# Lab notebook: a nanobody against ribosomal protein uL6

The target is bacterial uL6, a protein of the large ribosomal subunit; the chain used here may be only one domain of it. The binder is a nanobody of 123 residues. Nothing here was measured at the bench: structures and outcomes alike are computed by a structure prediction model, so whether any design really binds is unknown.

Target sequence: MSRIGKLPIKLPKDVAVKLKGSDVSIKGKKGELHYTINPGITVKQEEETLVVERSNDSREQKSLHGLTRALLQNMVTGVTEGYTKTLQVIGTGFTAETVGPWLRLNLGYAHDILMEVPEGLEVTATAVSRREQGRLGVQAVIKVTGIDKEDVGKFAAEIRRCRLPENYKGKGIRYEGEYVRIKPGKAGATA

Starting binder sequence: QVQLQESGGGLVQAGGSLRLSCAASGQTFSIYVMGWFRQAPGKEREFVALIDIRKGTAYYADSVQGRFTISRDNAETTVYLQMNSLKPEDTAVYYCAAYVRIDPSGWLSPAYWGQGTQVTVSS

Predicted complex (target, then binder):
């Protein structure tokens, strides 16, 4: 019977880990991430692995144990492979473009929106040609890339929140592969 | 609560120059980016130039790179667009924009717009 928190984290050869007290530093070819371990949790490097241990079997310590293991694994993956979230901008006339350190969005409101791309993240916005828009009518694709999984996810969520998908025509910003239910536009119009 | 007033538009021969100005008033301390957009008849409004007000770093559309220069005054409430080597394709209404950071902890900044100034480049 395996305990996920006790499973060792495999360290690729190009990943360096430094452990100092409660501070963990993980460095790979894409960058370096830092984490401060919660009280009662211990992290040890054994050969080519990281092992996470908890001080007791309380519900809180079990939760922190599993969380810490998951976060450290995410850091190893982030500094080696990186993380990407892909968003689709849907709606006639909607646009997305990058301008220097900014993402500029025109989402059918009276004002357009400028979003500052956080340090450590890279954002690309690509207009989709009419031939490639598909049934959804994707106007633009936005990709958020970085080494910190949480940072990538948070910024992608803020972009999506600028105009959540609606259920009338499906206009808005959605994650790639996200299902959005569309209500019939005119009830009884089709036979 | 930001008001923008453009000036400096007009008629100019191809190859000529114009300098646009945009003065911001009202709650200008919250402006962090200003710049210029343009709209030709029958086309969508397009990005021309943006400047980070505090750092002074400027960014340009590919179509105007090397010909247009955006700058700001020392008070950081007025921006200028120096337009050199003008082409008939530059003919448009030029709009000043100011992006206001409403929430210092947020990433989102809505735009305020001026009324626009006409630039016409004849051949």
């Amino acid at each position: 019977m395996s305990r996920i928190g006790k499973l060792p984290i495999k360290l690729p050869k190009d990943v360096a880990v430094k452990l100092k007290g409660s501070d963990v530093s993980i460095k790979g070819k894409k960058g370096e991430l830092h984490y401060t371990i919660n009280p009662g949790i211990t992290v040890k490097q054994e050969e080519e692995t990281l092992v996470v241990e908890r001080s007791n079997d309380s519900r809180e310590q079990k939760s922190l144990h599993g969380l810490t293991r998951a976060l450290l694994q995410n850091m190893v993956t982030g500094v080696t492979e990186g993380y990407t979230k892909t968003l689709q901008v849907i709606g006639t006339g909607f646009t997305a473009e990058t301008v220097g350190p900014w993402l500029r969005l025109n989402l059918g409101y009276a004002h357009d929106i400028l979003m500052e791309v956080p340090e450590g993240l890279e954002v690309t916005a690509t207009a989709v040609s009419r031939r490639e828009q598909g049934r959804l009518g994707v106007q633009a694709v936005i990709k958020v890339t970085g080494i910190d999984k949480e940072d990538v996810g948070k910024f992608a969520a803020e972009i999506r929140r600028c105009r959540l998908p609606e259920n009338y025509k499906g206009k808005g910003i959605r994650y790639e592969g996200e299902y959005v239910r569309i209500k019939p536009g005119k009830a009884g119009a089709t036979a | 609560q930001v008001q923008l007033q453009e000036s400096g538009g007009g008629l100019v021969q191809a190859g000529g120059s114009l300098r646009l100005s945009c003065a911001a008033s009202g709650q200008t301390f919250s402006i962090y980016v200003m710049g210029w957009f343009r709209q030709a008849p029958g086309k969508e409004r397009e990005f021309v130039a943006l400047i980070d007000i505090r750092k002074g770093t400027a960014y340009y559309a590919d179509s105007v790179q090397g010909r247009f220069t955006i700058s700001r005054d020392n008070a950081e409430t007025t921006v200028y667009l120096q337009m050199n080597s003008l082409k008939p394709e530059d003919t448009a209404v030029y709009y000043c924009a100011a992006y206001v950071r409403i929430d210092p902890s947020g990433w989102l900044s809505p735009a305020y717009w001026g009324q626009g100034t006409q630039v016409t480049v004849s051949s």

Numbering is sequential along each chain, not an antibody scheme.

## The starting design

The modelled nanobody sits on a strand-rich face of uL6, with target loops at G100–P101, H111–D112 and P118, and helix residues F155 and E158 at one edge. From the binder, V33 (CDR1), L50, D52 and Y59 (CDR2) gather around target W102, with L50 also touching V99 and Y59 reaching G100 and P101. Framework residues F37 and F47 pack on target R104 and V99.

CDR3 does much of the rest. Y99 packs on target D112 and L114 and hydrogen-bonds to D112, R101 forms a salt bridge with E116, and W107 packs on P118, K154, F155 and E158. L108 touches I113 and P110 touches H111. The backbones of S109 and A111 bond to the backbones of target L114 and D112.

## Y99→H with R101→Y

The predicted binding outlook for this pair is negative, by a large margin, and the starting design stays the running best. Y99 packs on target D112 and L114 and bonds to D112; R101 pairs its positive charge with acidic E116. With both swaps the model finds no placement it trusts, so the new contacts cannot be read. Losing the charge pair may contribute, but the two swaps are not separated.

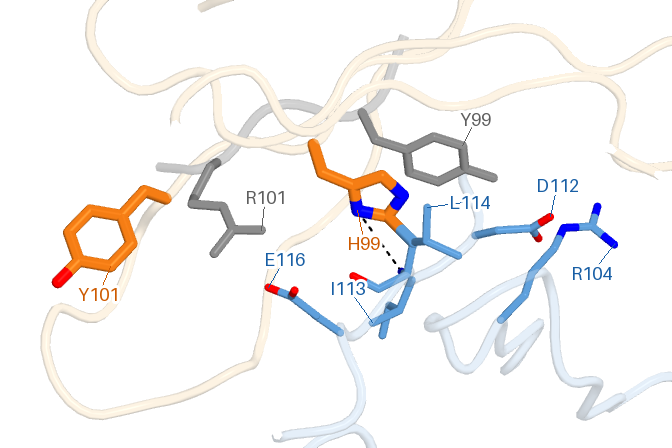
Close-up of Y99→H and R101→Y, with the old side chains gray, the new ones orange and target residues R104, D112, I113, L114 and E116 blue. Here and below, any dashes link polar atoms that lie close in one sampled model; the text goes by what most predictions agree on, which may be fewer bonds.

## P110→H

Against the target, the P110→H form is predicted to perform better than the running best, and it is carried forward. P110, in CDR3, only packs on target H111. H110 keeps that packing and adds a hydrogen bond to H111, which probably helps, since proline's side chain has no polar group to offer. Around it, Y59 now also touches V99, and A111 and W113 pack on D112.

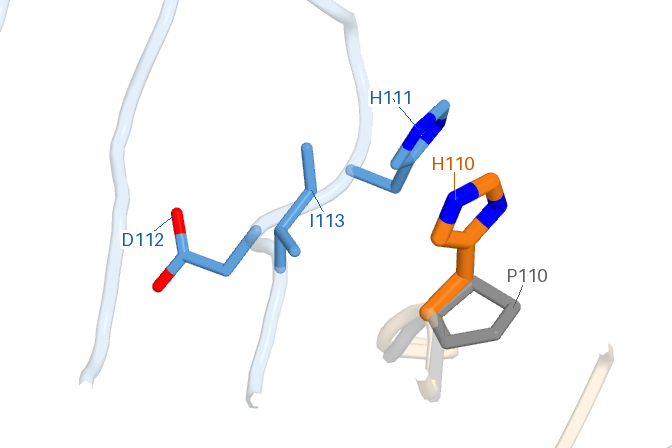
Close-up of P110→H beside target residues H111, D112 and I113.

## L50→R with Y99→F

The variant carrying both swaps is predicted to engage the target far less strongly than the running best does, so neither is kept. L50 sits in CDR2 against target V99 and W102, a greasy spot where a charged arginine is likely to be unwelcome. F99 keeps the ring of Y99 but drops its hydroxyl. The modelled complex has no dependable arrangement, and the pair leaves the blame unassigned.

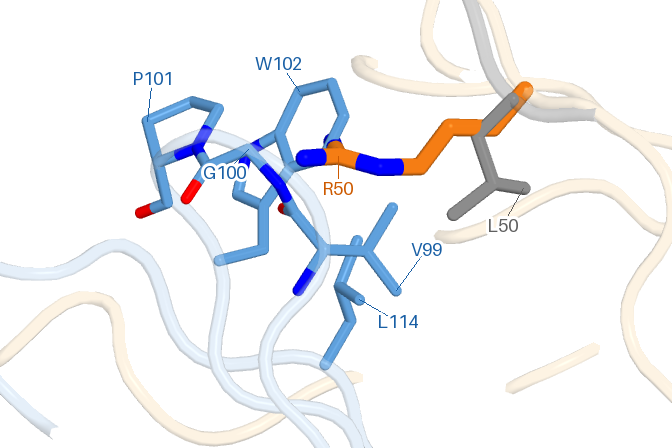
Close-up of L50→R, laid onto the earlier design's pose, with target residues V99, G100, P101, W102 and L114.

## Y59→T with Y99→N

Against the target, this double variant is predicted to perform much worse than the running best, which stands. Y59 lies across V99, G100, P101 and W102, while Y99 covers D112 and L114. Both swaps trade a broad aromatic ring for a small polar side chain, and the likely cost is lost packing at two places at once. The model does not settle on a trustworthy pose, so the shares cannot be divided.

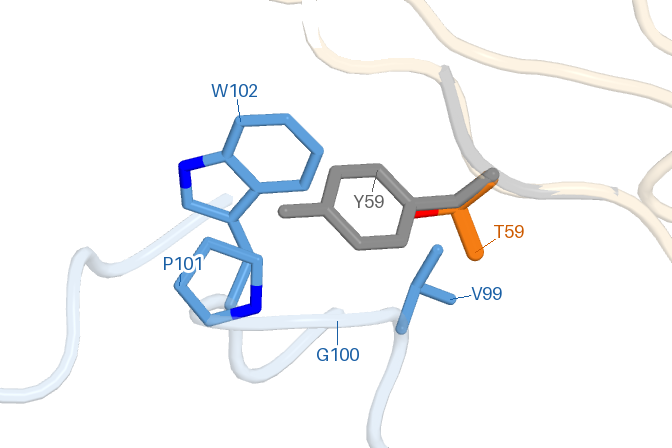
Close-up of Y59→T, laid onto the earlier design's pose, with target residues V99, G100, P101 and W102.

## S109→W

The predicted binding outlook for S109→W is negative, and the swap is dropped. S109 contributes a backbone bond to L114. W109 keeps that bond and adds packing on target W102 and L114, yet the design still falls behind. Y59 loses its touch on V99, so the large side chain may disturb its neighbors, though the contacts alone do not settle the matter.

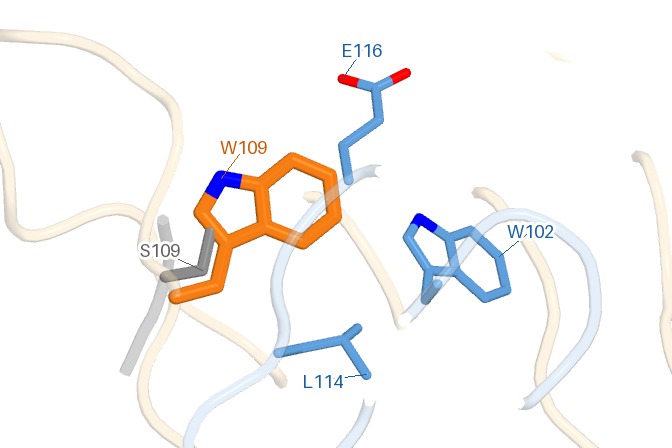
Close-up of S109→W with target residues W102, L114 and E116.

## D52→S with L108→M

Against the target, the double swap is predicted to perform on a par with the running best, and it is not carried forward. S52 packs on W102 just as D52 does, which suggests the acidic charge matters little there. M108 touches I113, M115 and C162 where L108 touches M115 alone. Y32 gains hydrogen bonds to W102 and E116, while Y59 loses V99. The extra contacts bring no visible gain.

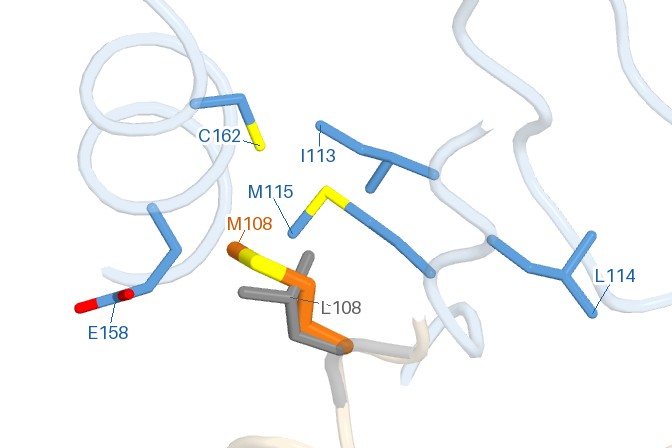
Close-up of L108→M with target residues I113, L114, M115, E158 and C162.

## Y59→F

The Y59→F variant is predicted to engage the target about as strongly as the running best does, so the tyrosine stays. The two side chains differ only by a hydroxyl. F59 still packs on G100, P101 and W102, giving up only V99. The ring probably does most of the work here, with the hydroxyl adding little.

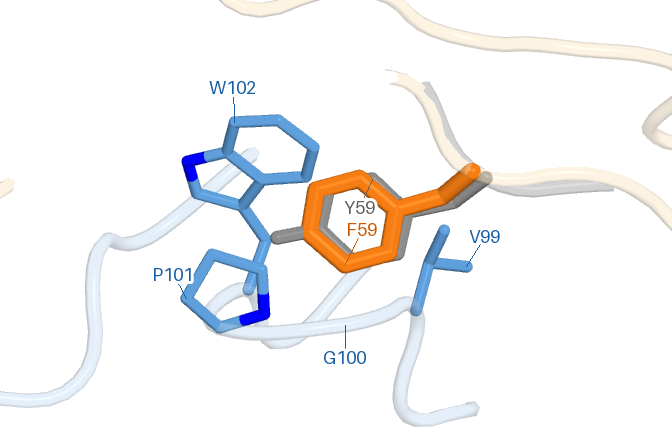
Close-up of Y59→F with target residues V99, G100, P101 and W102.

## Y32→F

Against the target, Y32→F is predicted to perform on a par with the running best, which is unchanged. Y32, in CDR1, makes only fleeting contact with W102, L114 and E116. F32 packs more steadily on W102 and L114, as a less polar ring might, but this does not register as an improvement.

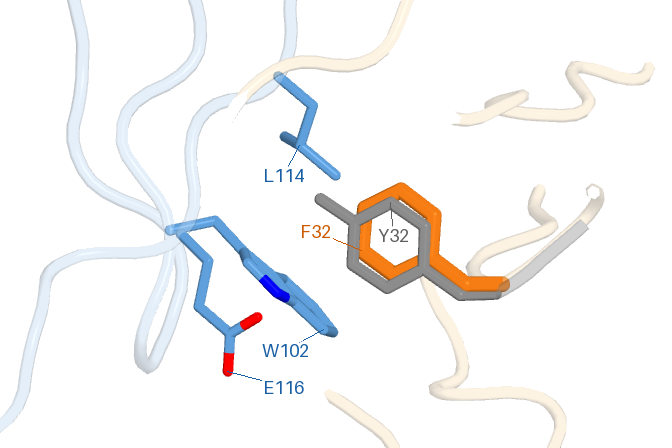
Close-up of Y32→F with target residues W102, L114 and E116.

## Y59→W with Y99→H

The predicted binding outlook for this pair is negative, and heavily so; neither swap is kept. W59 holds G100, P101 and W102 but not V99. H99 keeps L114 and loses D112, and A111 and W113 also let go of D112. The S109 side chain picks up a hydrogen bond to the backbone of L114, which does not compensate. Weaker cover over D112 may be part of the cost, though the swaps are not tested apart.

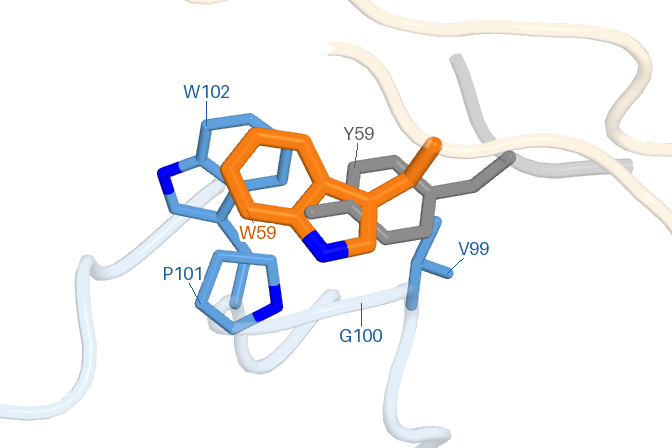
Close-up of Y59→W with target residues V99, G100, P101 and W102.

## L50→V

Against the target, the L50→V form is predicted to perform worse than the running best, so leucine stays. V50 still packs on V99 and W102, but it is shorter and probably fills the space less well. Y32 gains packing on W102 and Y99 a hydrogen bond to R104, while Y59 loses V99 and A111 loses D112.

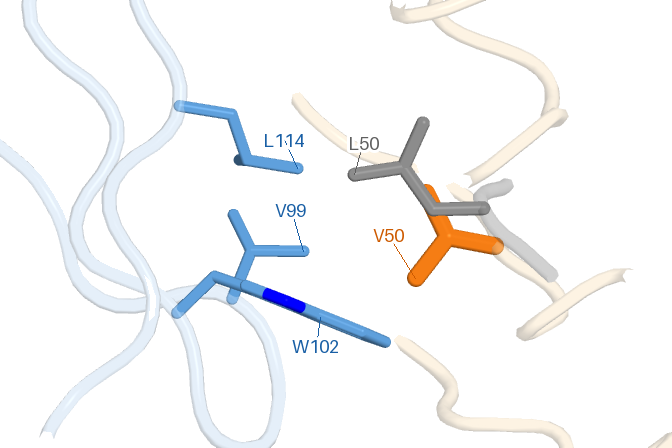
Close-up of L50→V with target residues V99, W102 and L114.

## L108→T with S109→M

The variant with both swaps is predicted to engage the target more strongly than the running best does, and both are carried forward. L108 packs on M115; T108 only grazes I113, L114, M115 and C162. M109 keeps the backbone bond to L114 that S109 makes and adds side-chain packing on the same residue. L50 now reaches L114 too. Added nonpolar contact at L114 is a plausible reason, but the pair is not split.

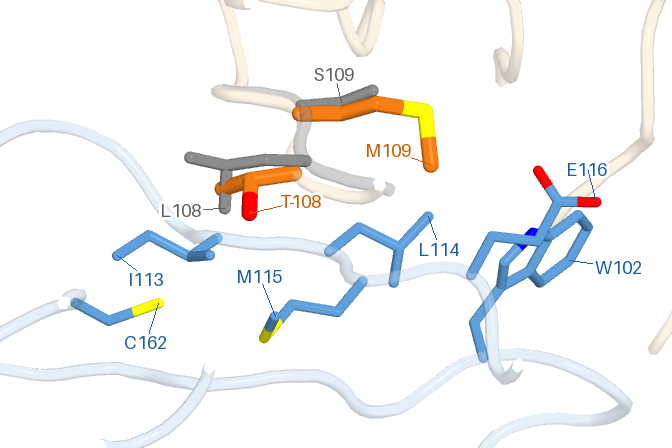
Close-up of L108→T and S109→M with target residues W102, I113, L114, M115, E116 and C162.

## Y59→M with Y99→L

Against the target, this double variant is predicted to perform far worse than the running best, and it is set aside. Both swaps replace an aromatic ring with a flexible or branched nonpolar chain. No reliable pose emerges, so contacts with G100, P101 and W102 on one side, and D112 and L114 on the other, cannot be counted on. Greasiness alone may not replace the rings.

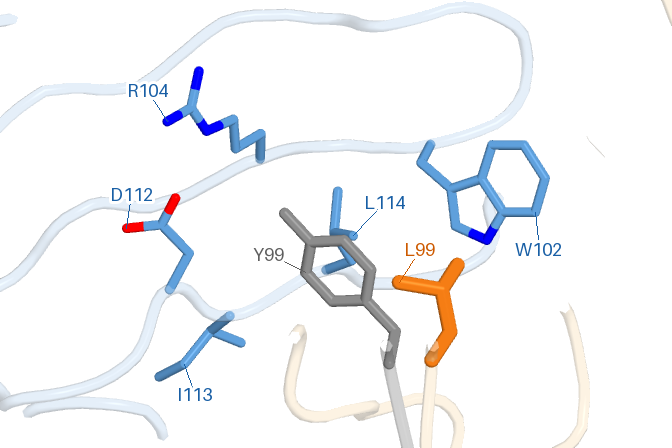
Close-up of Y99→L with target residues W102, R104, D112, I113 and L114.

## D52→N with W107→T

The predicted binding outlook for this pair is neutral, and the running best is retained. N52 packs on W102 as D52 does. W107 packs on P118, K154, F155 and E158; T107 gives up that spread, but packs on E116 and hydrogen-bonds to E158. The backbone bond to E116 survives. The new polar contact may offset some of the lost packing.

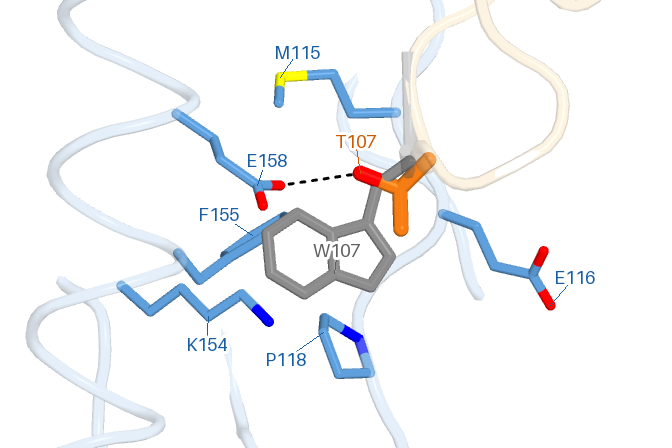
Close-up of W107→T with target residues M115, E116, P118, K154, F155 and E158.

## L50→I with Y99→K

Against the target, the pair is predicted to perform far worse than the running best, so both swaps are dropped. I50 is as greasy as L50 but shaped differently. K99 puts a positive charge where Y99 packs on acidic D112 and on L114; any attraction apparently does not make up for the missing ring. The model reaches no convincing pose, and the two effects remain tangled.

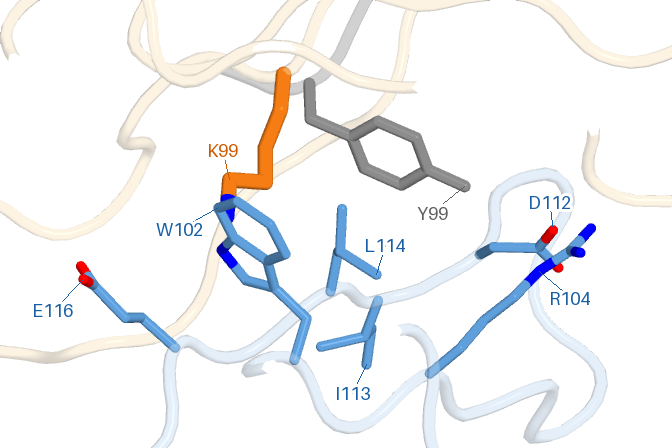
Close-up of Y99→K with target residues W102, R104, D112, I113, L114 and E116.

## R54→Y with Y99→S

The double variant is predicted to engage the target much less strongly than the running best does, and it goes no further. In the running best, R54 of CDR2 forms a salt bridge with target E116; Y54 finds no lasting partner. S99 still touches L114 but loses D112, and L50 loses L114. A missing charge pair and a missing ring both look costly, without showing which costs more.

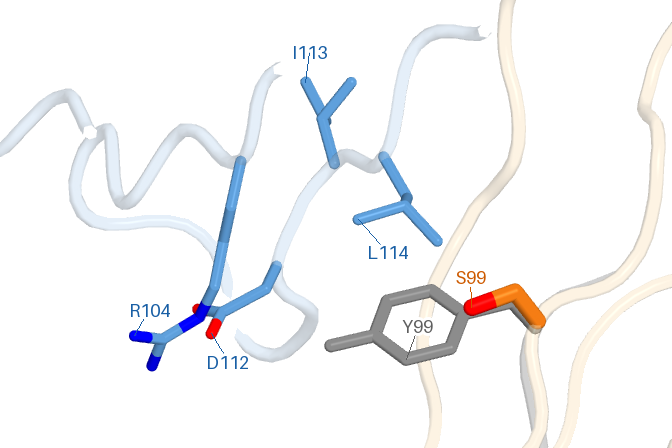
Close-up of Y99→S with target residues R104, D112, I113 and L114.

## L50→T with Y59→D

The predicted binding outlook here is strongly negative, and the running best stands. T50 only brushes V99 and W102 and no longer reaches L114. D59 keeps G100 and P101 but loses W102. D52 also leaves W102, Y99 leaves D112 and W107 leaves K154, while M109 gains W102. Smaller, more polar side chains probably suit this nonpolar patch poorly, though neither swap is tested alone.

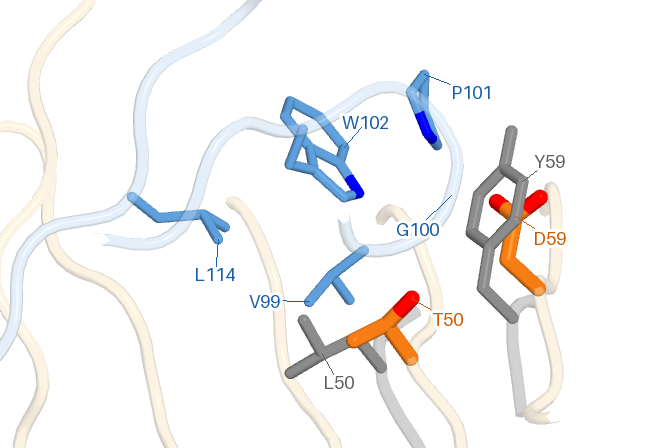
Close-up of L50→T and Y59→D with target residues V99, G100, P101, W102 and L114.

## G106→P with A111→G

Against the target, this pair is predicted to perform better than the running best, and both swaps are carried forward. Neither G106 nor P106 holds a steady target contact. G111 keeps the backbone bond to D112 but loses A111's packing there, while W113 gains a hydrogen bond to D112. L50 loses L114, D52 loses W102 and W107 loses K154. The contacts do not clearly explain the gain; proline may stiffen the loop.

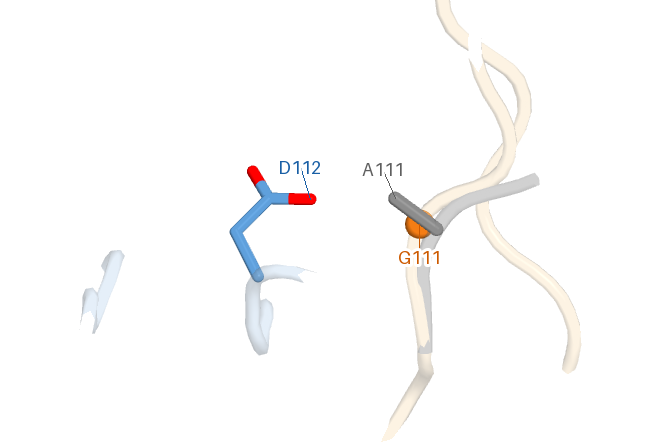
Close-up of A111→G with target residue D112.

## The final design

The overall best carries P110→H, L108→T, S109→M, G106→P and A111→G, and is predicted to be far better than the start.

Final binder sequence: QVQLQESGGGLVQAGGSLRLSCAASGQTFSIYVMGWFRQAPGKEREFVALIDIRKGTAYYADSVQGRFTISRDNAETTVYLQMNSLKPEDTAVYYCAAYVRIDPSPWTMHGYWGQGTQVTVSS

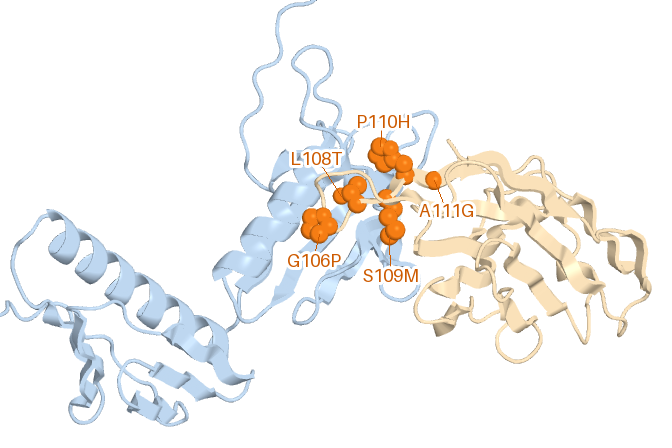
The whole final complex, with the target pale blue, the binder pale orange and the side chains that differ from the start shown as orange spheres.

## What this target wants from a binder

The predictions favor a nonpolar, ring-bearing surface over target V99, G100, P101, W102 and L114. At binder position 50, leucine is the best choice seen: valine alone is worse, and arginine, isoleucine and threonine all appear in failing pairs. At 59, an aromatic ring is the safe choice. Phenylalanine matches tyrosine, while threonine, methionine, aspartate and even tryptophan fare badly alongside other swaps.

Y99, packed on D112 and L114, is best left alone. Every replacement tried there falls far behind, but always with a second swap, so its importance is likely rather than proven. The same caution covers arginines 101 and 54, each modelled at some stage in a salt bridge with E116.

Along CDR3, the predictions favor histidine at 110, facing H111, and preserved backbone bonds to L114 and D112. Methionine at 109 looks useful together with threonine at 108, whereas tryptophan at 109 is too much. Proline at 106 and glycine at 111 help as a pair, for reasons the contacts leave open. Positions 32 and 52 tolerate change, and 107 may too. Above all, avoid placing charge or small polar groups against the V99–W102 patch, and do not assume that more contacts mean a better design.